# Mutating a minibinder against a GGDEF domain-containing protein

The binder covers a surface where helices, strands and loops meet on a GGDEF domain-containing protein from Actinomycetota. Aromatic, aliphatic, polar and charged side chains all contribute to this patch.

Target sequence, possibly a single domain: MKDLSEIAAQIFFVNNGEIDLLTGAIAQSRFDQIIKRDMQLSRRNQTQLVIISASLNLENYLETKNQIDLNQIKIEVESELIKTHFQLQNIFRQSDCICRISTTGFWIFLTGTDKSTGDQLLTRACDLLPSYLDLAISYQNDEDSQLDWYAQIDKLHFPK

Starting minibinder, 64 residues: SKIKEDIRRTNGSSEAQQRALNFLINQVPEDPDLSDEDREIIEEAREAYENGVSPREIFKEVLQ

Modelled complex:
């Protein structure tokens, strides 16, 4: 069996501070600014903030492939990440922010969204996306800092 | 400090540590919402990262 960490190390994950250069998704530095601003606004307006975590499960994805060497695996995974970003753009609204937060994963910030709508969007995403995409949802608690909320999402996004 | 407490909750994987470090080093140093202690922690982490220290080592040395 291929070493999954060796494979992940080969996947292109570079941004210019605004966008991810592989997929065109928002880069983390831009995403962080958007969340910081909206957390300030949500405290005034008492609105819910919602992030959906989408992670390509590399082990599950590779089970769908036959007899692939490391070079071909890199090409296939990078192509799948580009496709995934496109699929996320079609599922979520133009106002929603899609960030490539990790080598194999995305966070989607749902702007202007309450818990009920967030749950519906998660269900729709689960129905439309391949089973090797691990999906989860996180609702910001009023008392959490941005770093504290992100740490909670990390537990959903990065498997042990 | 608040940053140190929040960091302790971060997932221990190298990718989660890199994600958390990226958040810290992108903070504006003159942000009025940051305590003096947290500013010093962020500046120390940024300097170490710019000098090539790994995220794992930064978490161990800065967050002690």
């Amino acid at each position: 069996m291929k070493d999954l960490s060796e494979i992940a190390a080969q996947i292109f994950f570079v941004n210019n501070g605004e966008i991810d250069l592989l997929t065109g998704a928002i880069a983390q530095s831009r995403f962080d600014q958007i969340i910081k601003r909206d957390m300030q606004l949500s405290r005034r307006n008492q609105t819910q903030l919602v992030i959906i975590s989408a992670s390509l499960n590399l082990e599950n994805y590779l089970e769908t492939k036959n007899q692939i060497d490391l070079n071909q695996i890199k090409i296939e995974v990078e192509s799948e990440l580009i496709k995934t970003h496109f699929q996320l753009q079609n599922i979520f609204r133009q106002s929603d922010c899609i960030c490539r937060i990790s080598t194999t994963g995305f966070w989607i910030f749902l702007t202007g969204t309450d818990k009920s709508t967030g749950d519906q969007l998660l269900t729709r995403a689960c129905d439309l996306l391949p089973s090797y995409l691990d999906l989860a949802i996180s609702y910001q608690n009023d008392e959490d800092s941005q770093l504290d909320w992100y740490a909670q999402i990390d537990k959903l996004h990065f498997p042990k | 400090s608040k940053i140190k407490e929040d960091i302790r909750r971060t997932n221990g994987s190298s990718e989660a540590q890199q994600r958390a470090l990226n958040f810290l080093i992108n903070q504006v140093p003159e942000d009025p919402d940051l305590s003096d202690e947290d500013r010093e922690i962020i500046e120390e982490a940024r300097e170490a990262y710019e000098n090539g220290v790994s995220p794992r080592e930064i978490f161990k040395e800065v967050l002690q």

All structures and outcomes here are model predictions, not experimental results. Each mutant is made from, and compared with, the best binder design so far, called the reference.

1. Q: What does R19W, in binder helix 2, do? A: Computed binding goes down sharply. R19 lies against target Q28, I101, W107, Y150 and F158 and forms a salt bridge with target D154. The mutant cannot be placed reliably. Tryptophan might seem suited to these aromatic neighbours, but the site probably needs arginine's reach and positive charge.

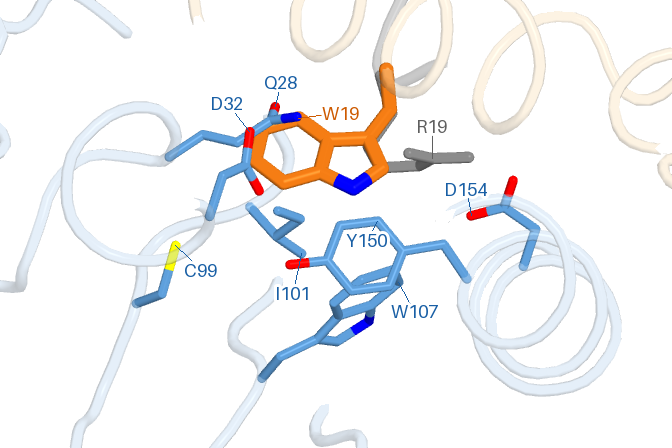
R19W laid onto the earlier pose, with the old side chain gray, the new one orange and target residues, including W107, Y150 and D154, blue. These views use one predicted model apiece and draw its polar contacts as dashes; the text counts only contacts that most of the models share.

2. Q: How do I3R in helix 1 and N11D in the following loop fare? A: The mutant is predicted to bind more weakly. I3 grazes target L147, and N11 grazes the target's D154 region, but neither replacement keeps a steady contact. The binder shifts, and its E15, A16 and R19 leave target F158. Repulsion between the new aspartate and target D154 may contribute, though neither mutation is isolated.

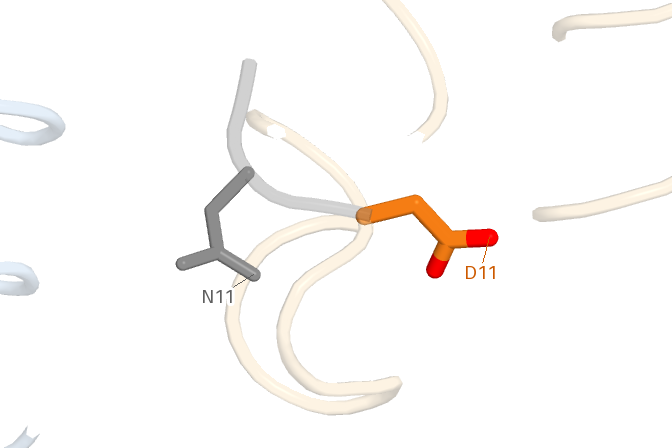
N11D, with the old binder laid onto the new pose and no target residue near enough to draw.

3. Q: What follows from A16V with R19T, both in helix 2? A: A much weaker binder is expected. In the reference, A16 rests on target D154 and F158, which R19 also contacts. The mutant has no dependable placement. Short, neutral threonine cannot reproduce arginine's salt bridge, and valine may add crowding.

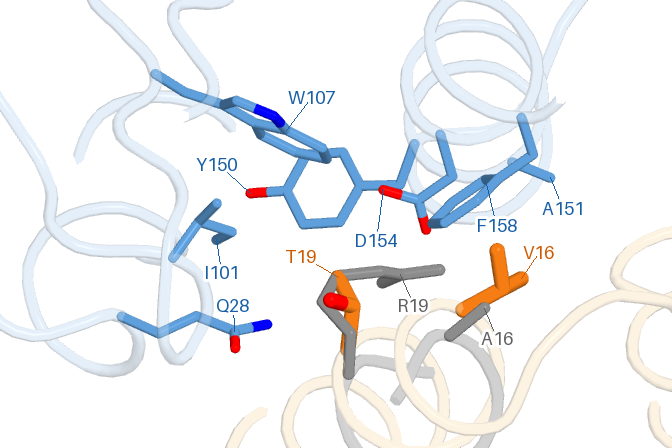
R19T and A16V near target Y150, D154 and F158.

4. Q: What does A20V do in helix 2? A: Computed binding goes up, and this mutant becomes the reference. Alanine has no steady target contact, whereas valine just reaches target D154. Binder Q27 gains contacts with target S29 and D32, and binder E15 packs against target T103, although binder D31 loses its salt bridge to target K36. The benefit may come from subtly reseating the helix.

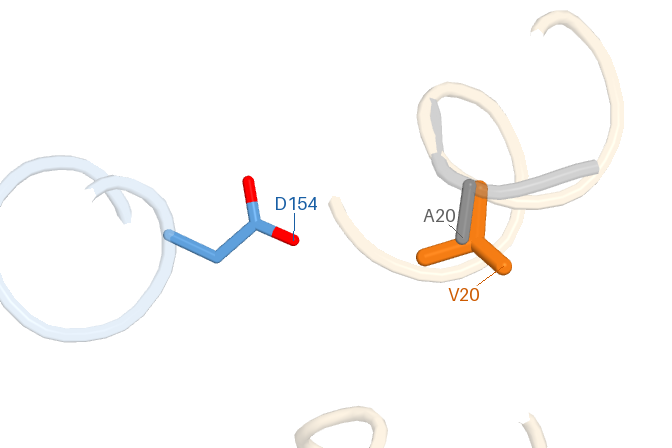
A20V beside target D154.

5. Q: How does the combination R9E, E15Y and R19E compare? A: It is far inferior by the score. In the reference, R9 in helix 1 pairs with target D148, R19 pairs with target D154, and E15 in helix 2 hydrogen-bonds to target T103. No convincing complex emerges for the mutant. Both charge reversals would set acid against acid, a plausible cause that cannot be separated from E15Y.

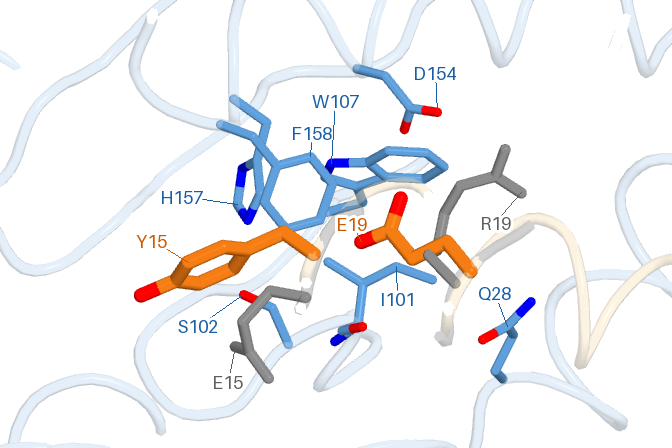
E15Y and R19E laid onto the earlier pose, near target S102, D154 and F158.

6. Q: What happens with N11P, N22F and K60E? A: The mutant is predicted to bind more tightly, so all three mutations carry forward. Where N11 only brushes the target, proline sits against target D154 and F158 and may stiffen the loop. In helix 2, F22 gives up asparagine's hydrogen bond to target Q28 and lies against target Q28 and S29. Position 60, in helix 4, has no steady contact either way. No single mutation can be credited here.

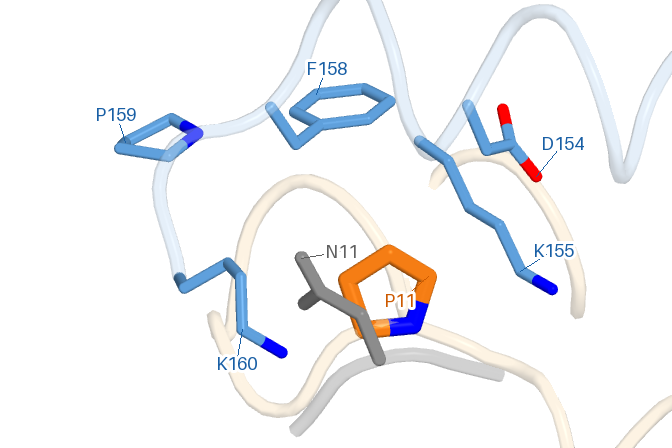
N11P near target D154, K155 and F158.

7. Q: What about the reversion F22N together with R56E? A: This mutant is superior by the score and becomes the reference. N22 regains its hydrogen bond to target Q28, and binder Q27 recovers one to the backbone of target S29. An amide may suit this polar edge better than a ring. However, R56E in helix 4 could matter through overall charge or folding, despite having no steady target contact.

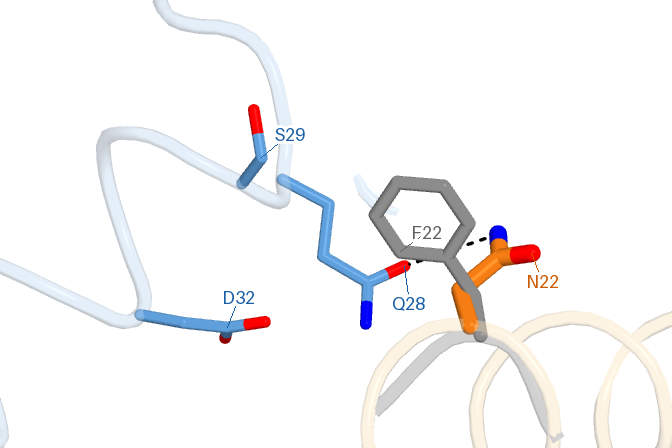
F22N near target Q28, S29 and D32.

8. Q: How do E15T and R19A affect the design? A: Computed binding drops steeply, and the binder's position becomes uncertain. Alanine has neither the length to reach target I101, W107 and Y150 nor a charge for target D154. Threonine may also be too short to keep E15's hydrogen bonds to target T103.

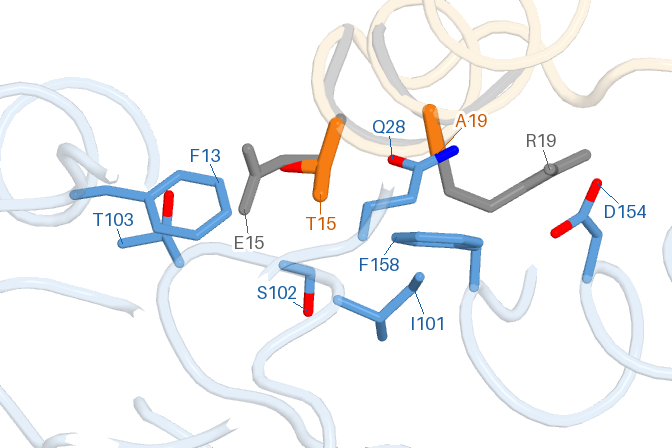
R19A and E15T laid onto the earlier pose, near target I101, T103 and D154.

9. Q: What is the effect of E15Y with F23Y? A: The mutant is expected to be a far weaker binder, with no reliable docking arrangement. In the reference, F23 in helix 2 nestles among target D32, Q146, L147 and Y150, where an added hydroxyl may fit poorly. E15Y removes the carboxylate that engages target T103. Either or both could be responsible.

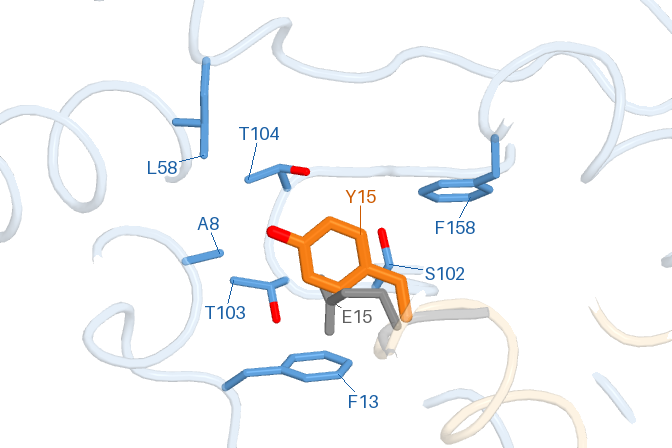
E15Y near target F13, T103 and F158.

10. Q: How does R9K with R19F fare? A: Predicted binding is much weaker, and no trustworthy complex results. Lysine keeps the charge but may not reach both target D148 and the backbone of target L147 as R9 does. Phenylalanine, like tryptophan in mutant 1, cannot form a salt bridge with target D154, which might alone explain the result.

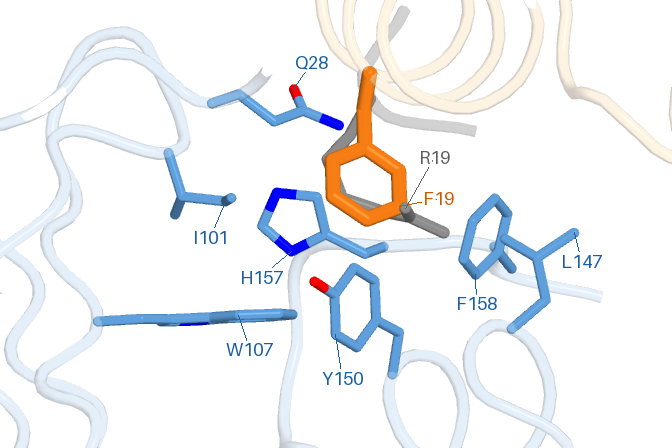
R19F among target I101, W107, Y150 and F158.

11. Q: What does P11K do in the loop? A: It is inferior by the score. Proline's packing against target D154 and F158 disappears, and lysine finds no steady partner. Binder R9 also loses its hold on target L147 and D148, while binder K2 pairs with that aspartate instead. This single mutation supports a role for proline, perhaps in positioning helix 1.

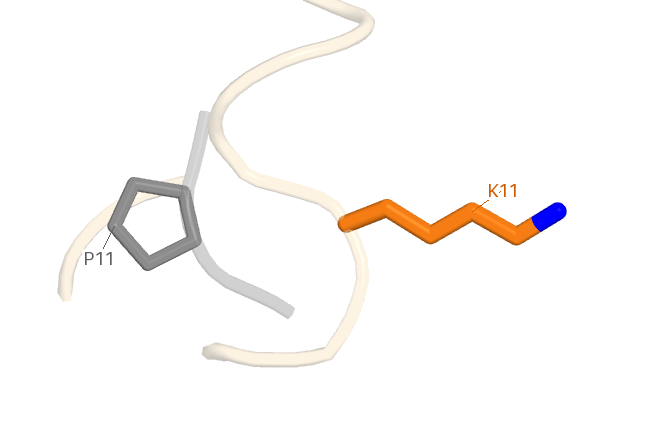
P11K, with the old binder laid onto the new pose and no target residue within drawing range.

12. Q: What comes of A16R and E30M in helix 2? A: Computed binding goes down a long way. R16 adds a salt bridge to target D154, but binder R9 again cedes target D148 to binder K2. M30 rests against target K36, losing glutamate's salt bridge there and its hydrogen bond to target Q33. The new ion pair apparently fails to offset the losses, and bulk at position 16 may displace helix 1.

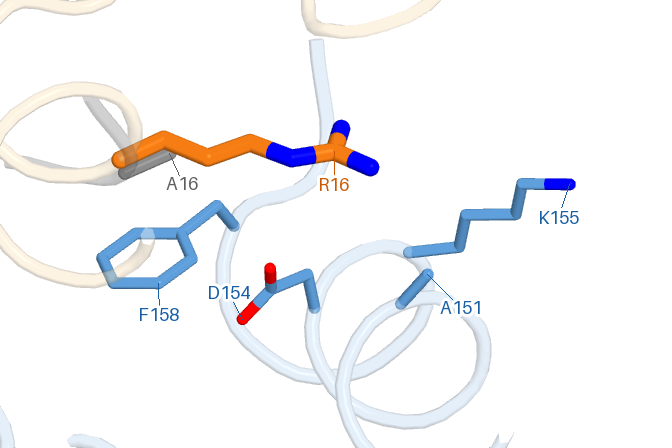
A16R near target A151, D154 and F158.

13. Q: How does E30D compare? A: Computed binding is essentially unchanged, and the reference stays. The shorter aspartate only skims target K36, without the salt bridge or the hydrogen bond to target Q33. Those contacts therefore seem to contribute little, which casts suspicion on A16R in mutant 12 without proving it responsible.

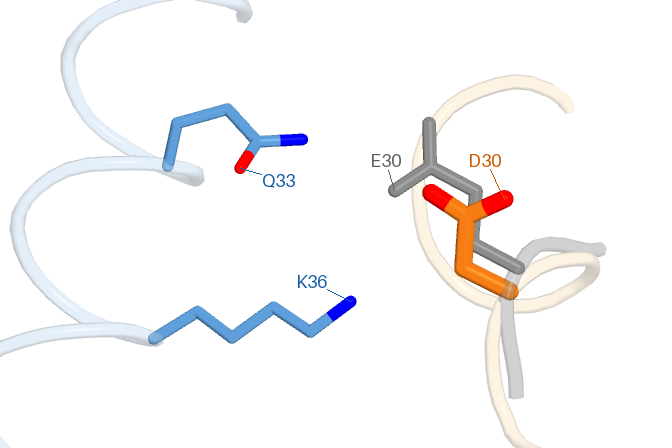
E30D near target Q33 and K36.

14. Q: What do R19Q, F23Q and L24S do together? A: The mutant is predicted to bind far more weakly and cannot be positioned with confidence. These helix 2 mutations remove the charge facing target D154, the ring against target L147 and Y150, and leucine's light touch on target L147. Neutral polar groups probably replace these poorly, though their separate costs are unknown.

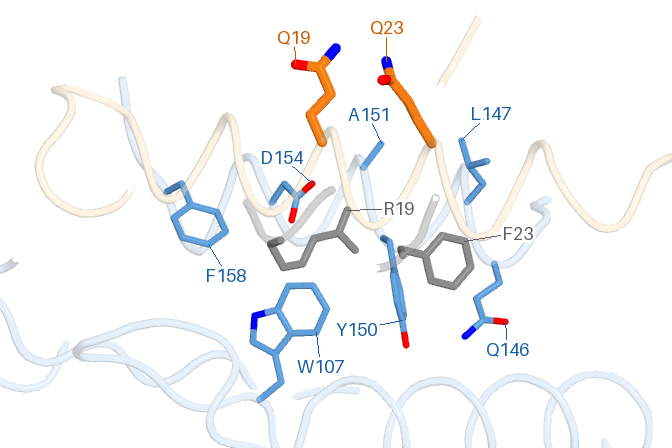
R19Q and F23Q laid onto the earlier pose, near target L147, Y150 and D154.

15. Q: What happens with R9P? A: It is greatly inferior by the score. R9 pairs with target D148, hydrogen-bonds to the backbone of target L147 and lies against target A151. Proline keeps none of this, and binder D6, P11 and E15 also lose packing. Since proline disrupts helices, distortion may compound the loss of arginine.

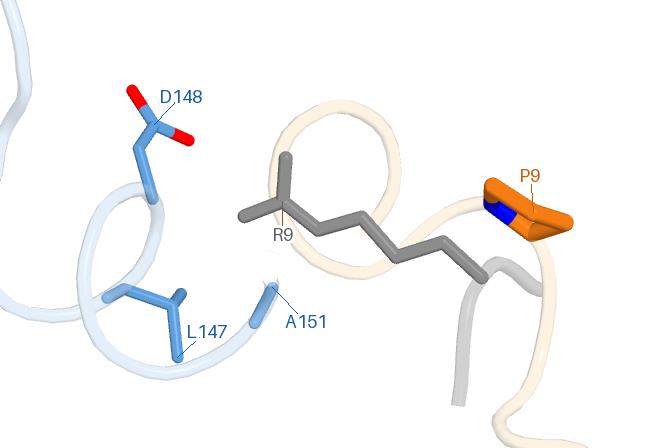
R9P near target L147, D148 and A151.

16. Q: How do A16G, Q27M and E30Q fare in helix 2? A: The mutant is expected to bind about as well as the reference, which is retained. G16 keeps only a faint contact with target F158. M27 loses glutamine's hydrogen bonds to target S29 and Q33 but lies along target D32, Q33 and K36. Q30 hydrogen-bonds to that lysine in place of a salt bridge. This edge seems tolerant, although opposing effects could cancel.

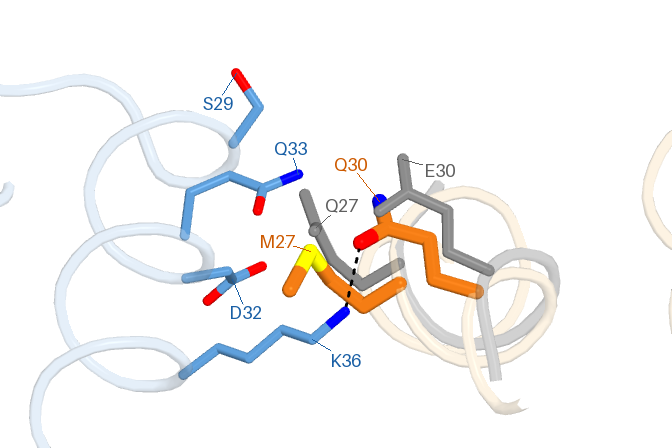
Q27M and E30Q near target S29, D32, Q33 and K36.

The best design is mutant 7, which carries N11P, A20V, R56E and K60E and is predicted to bind far more tightly than the start.

Final sequence: SKIKEDIRRTPGSSEAQQRVLNFLINQVPEDPDLSDEDREIIEEAREAYENGVSPEEIFEEVLQ

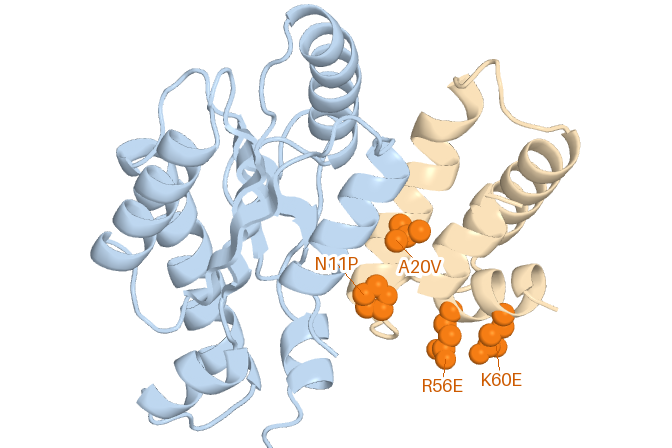
The final complex, with the target pale blue, the binder pale orange and side chains that differ from the start as orange spheres.

The predictions favor arginine at binder position 19, lying against target I101, W107, Y150 and F158 and pairing with target D154. They also favor arginine at 9 facing target D148, proline at 11 against target D154 and F158, and valine over alanine at 20. Glutamate at 15 for target T103, asparagine at 22 for target Q28, and phenylalanine at 23 for target L147 and Y150 appear useful, though they change only alongside other mutations. Binder position 16 probably needs to stay small, while 27 and 30 seem more flexible. The computed results argue against replacing binder R19, putting proline at helical position 9, or adding a salt bridge at the expense of established contacts.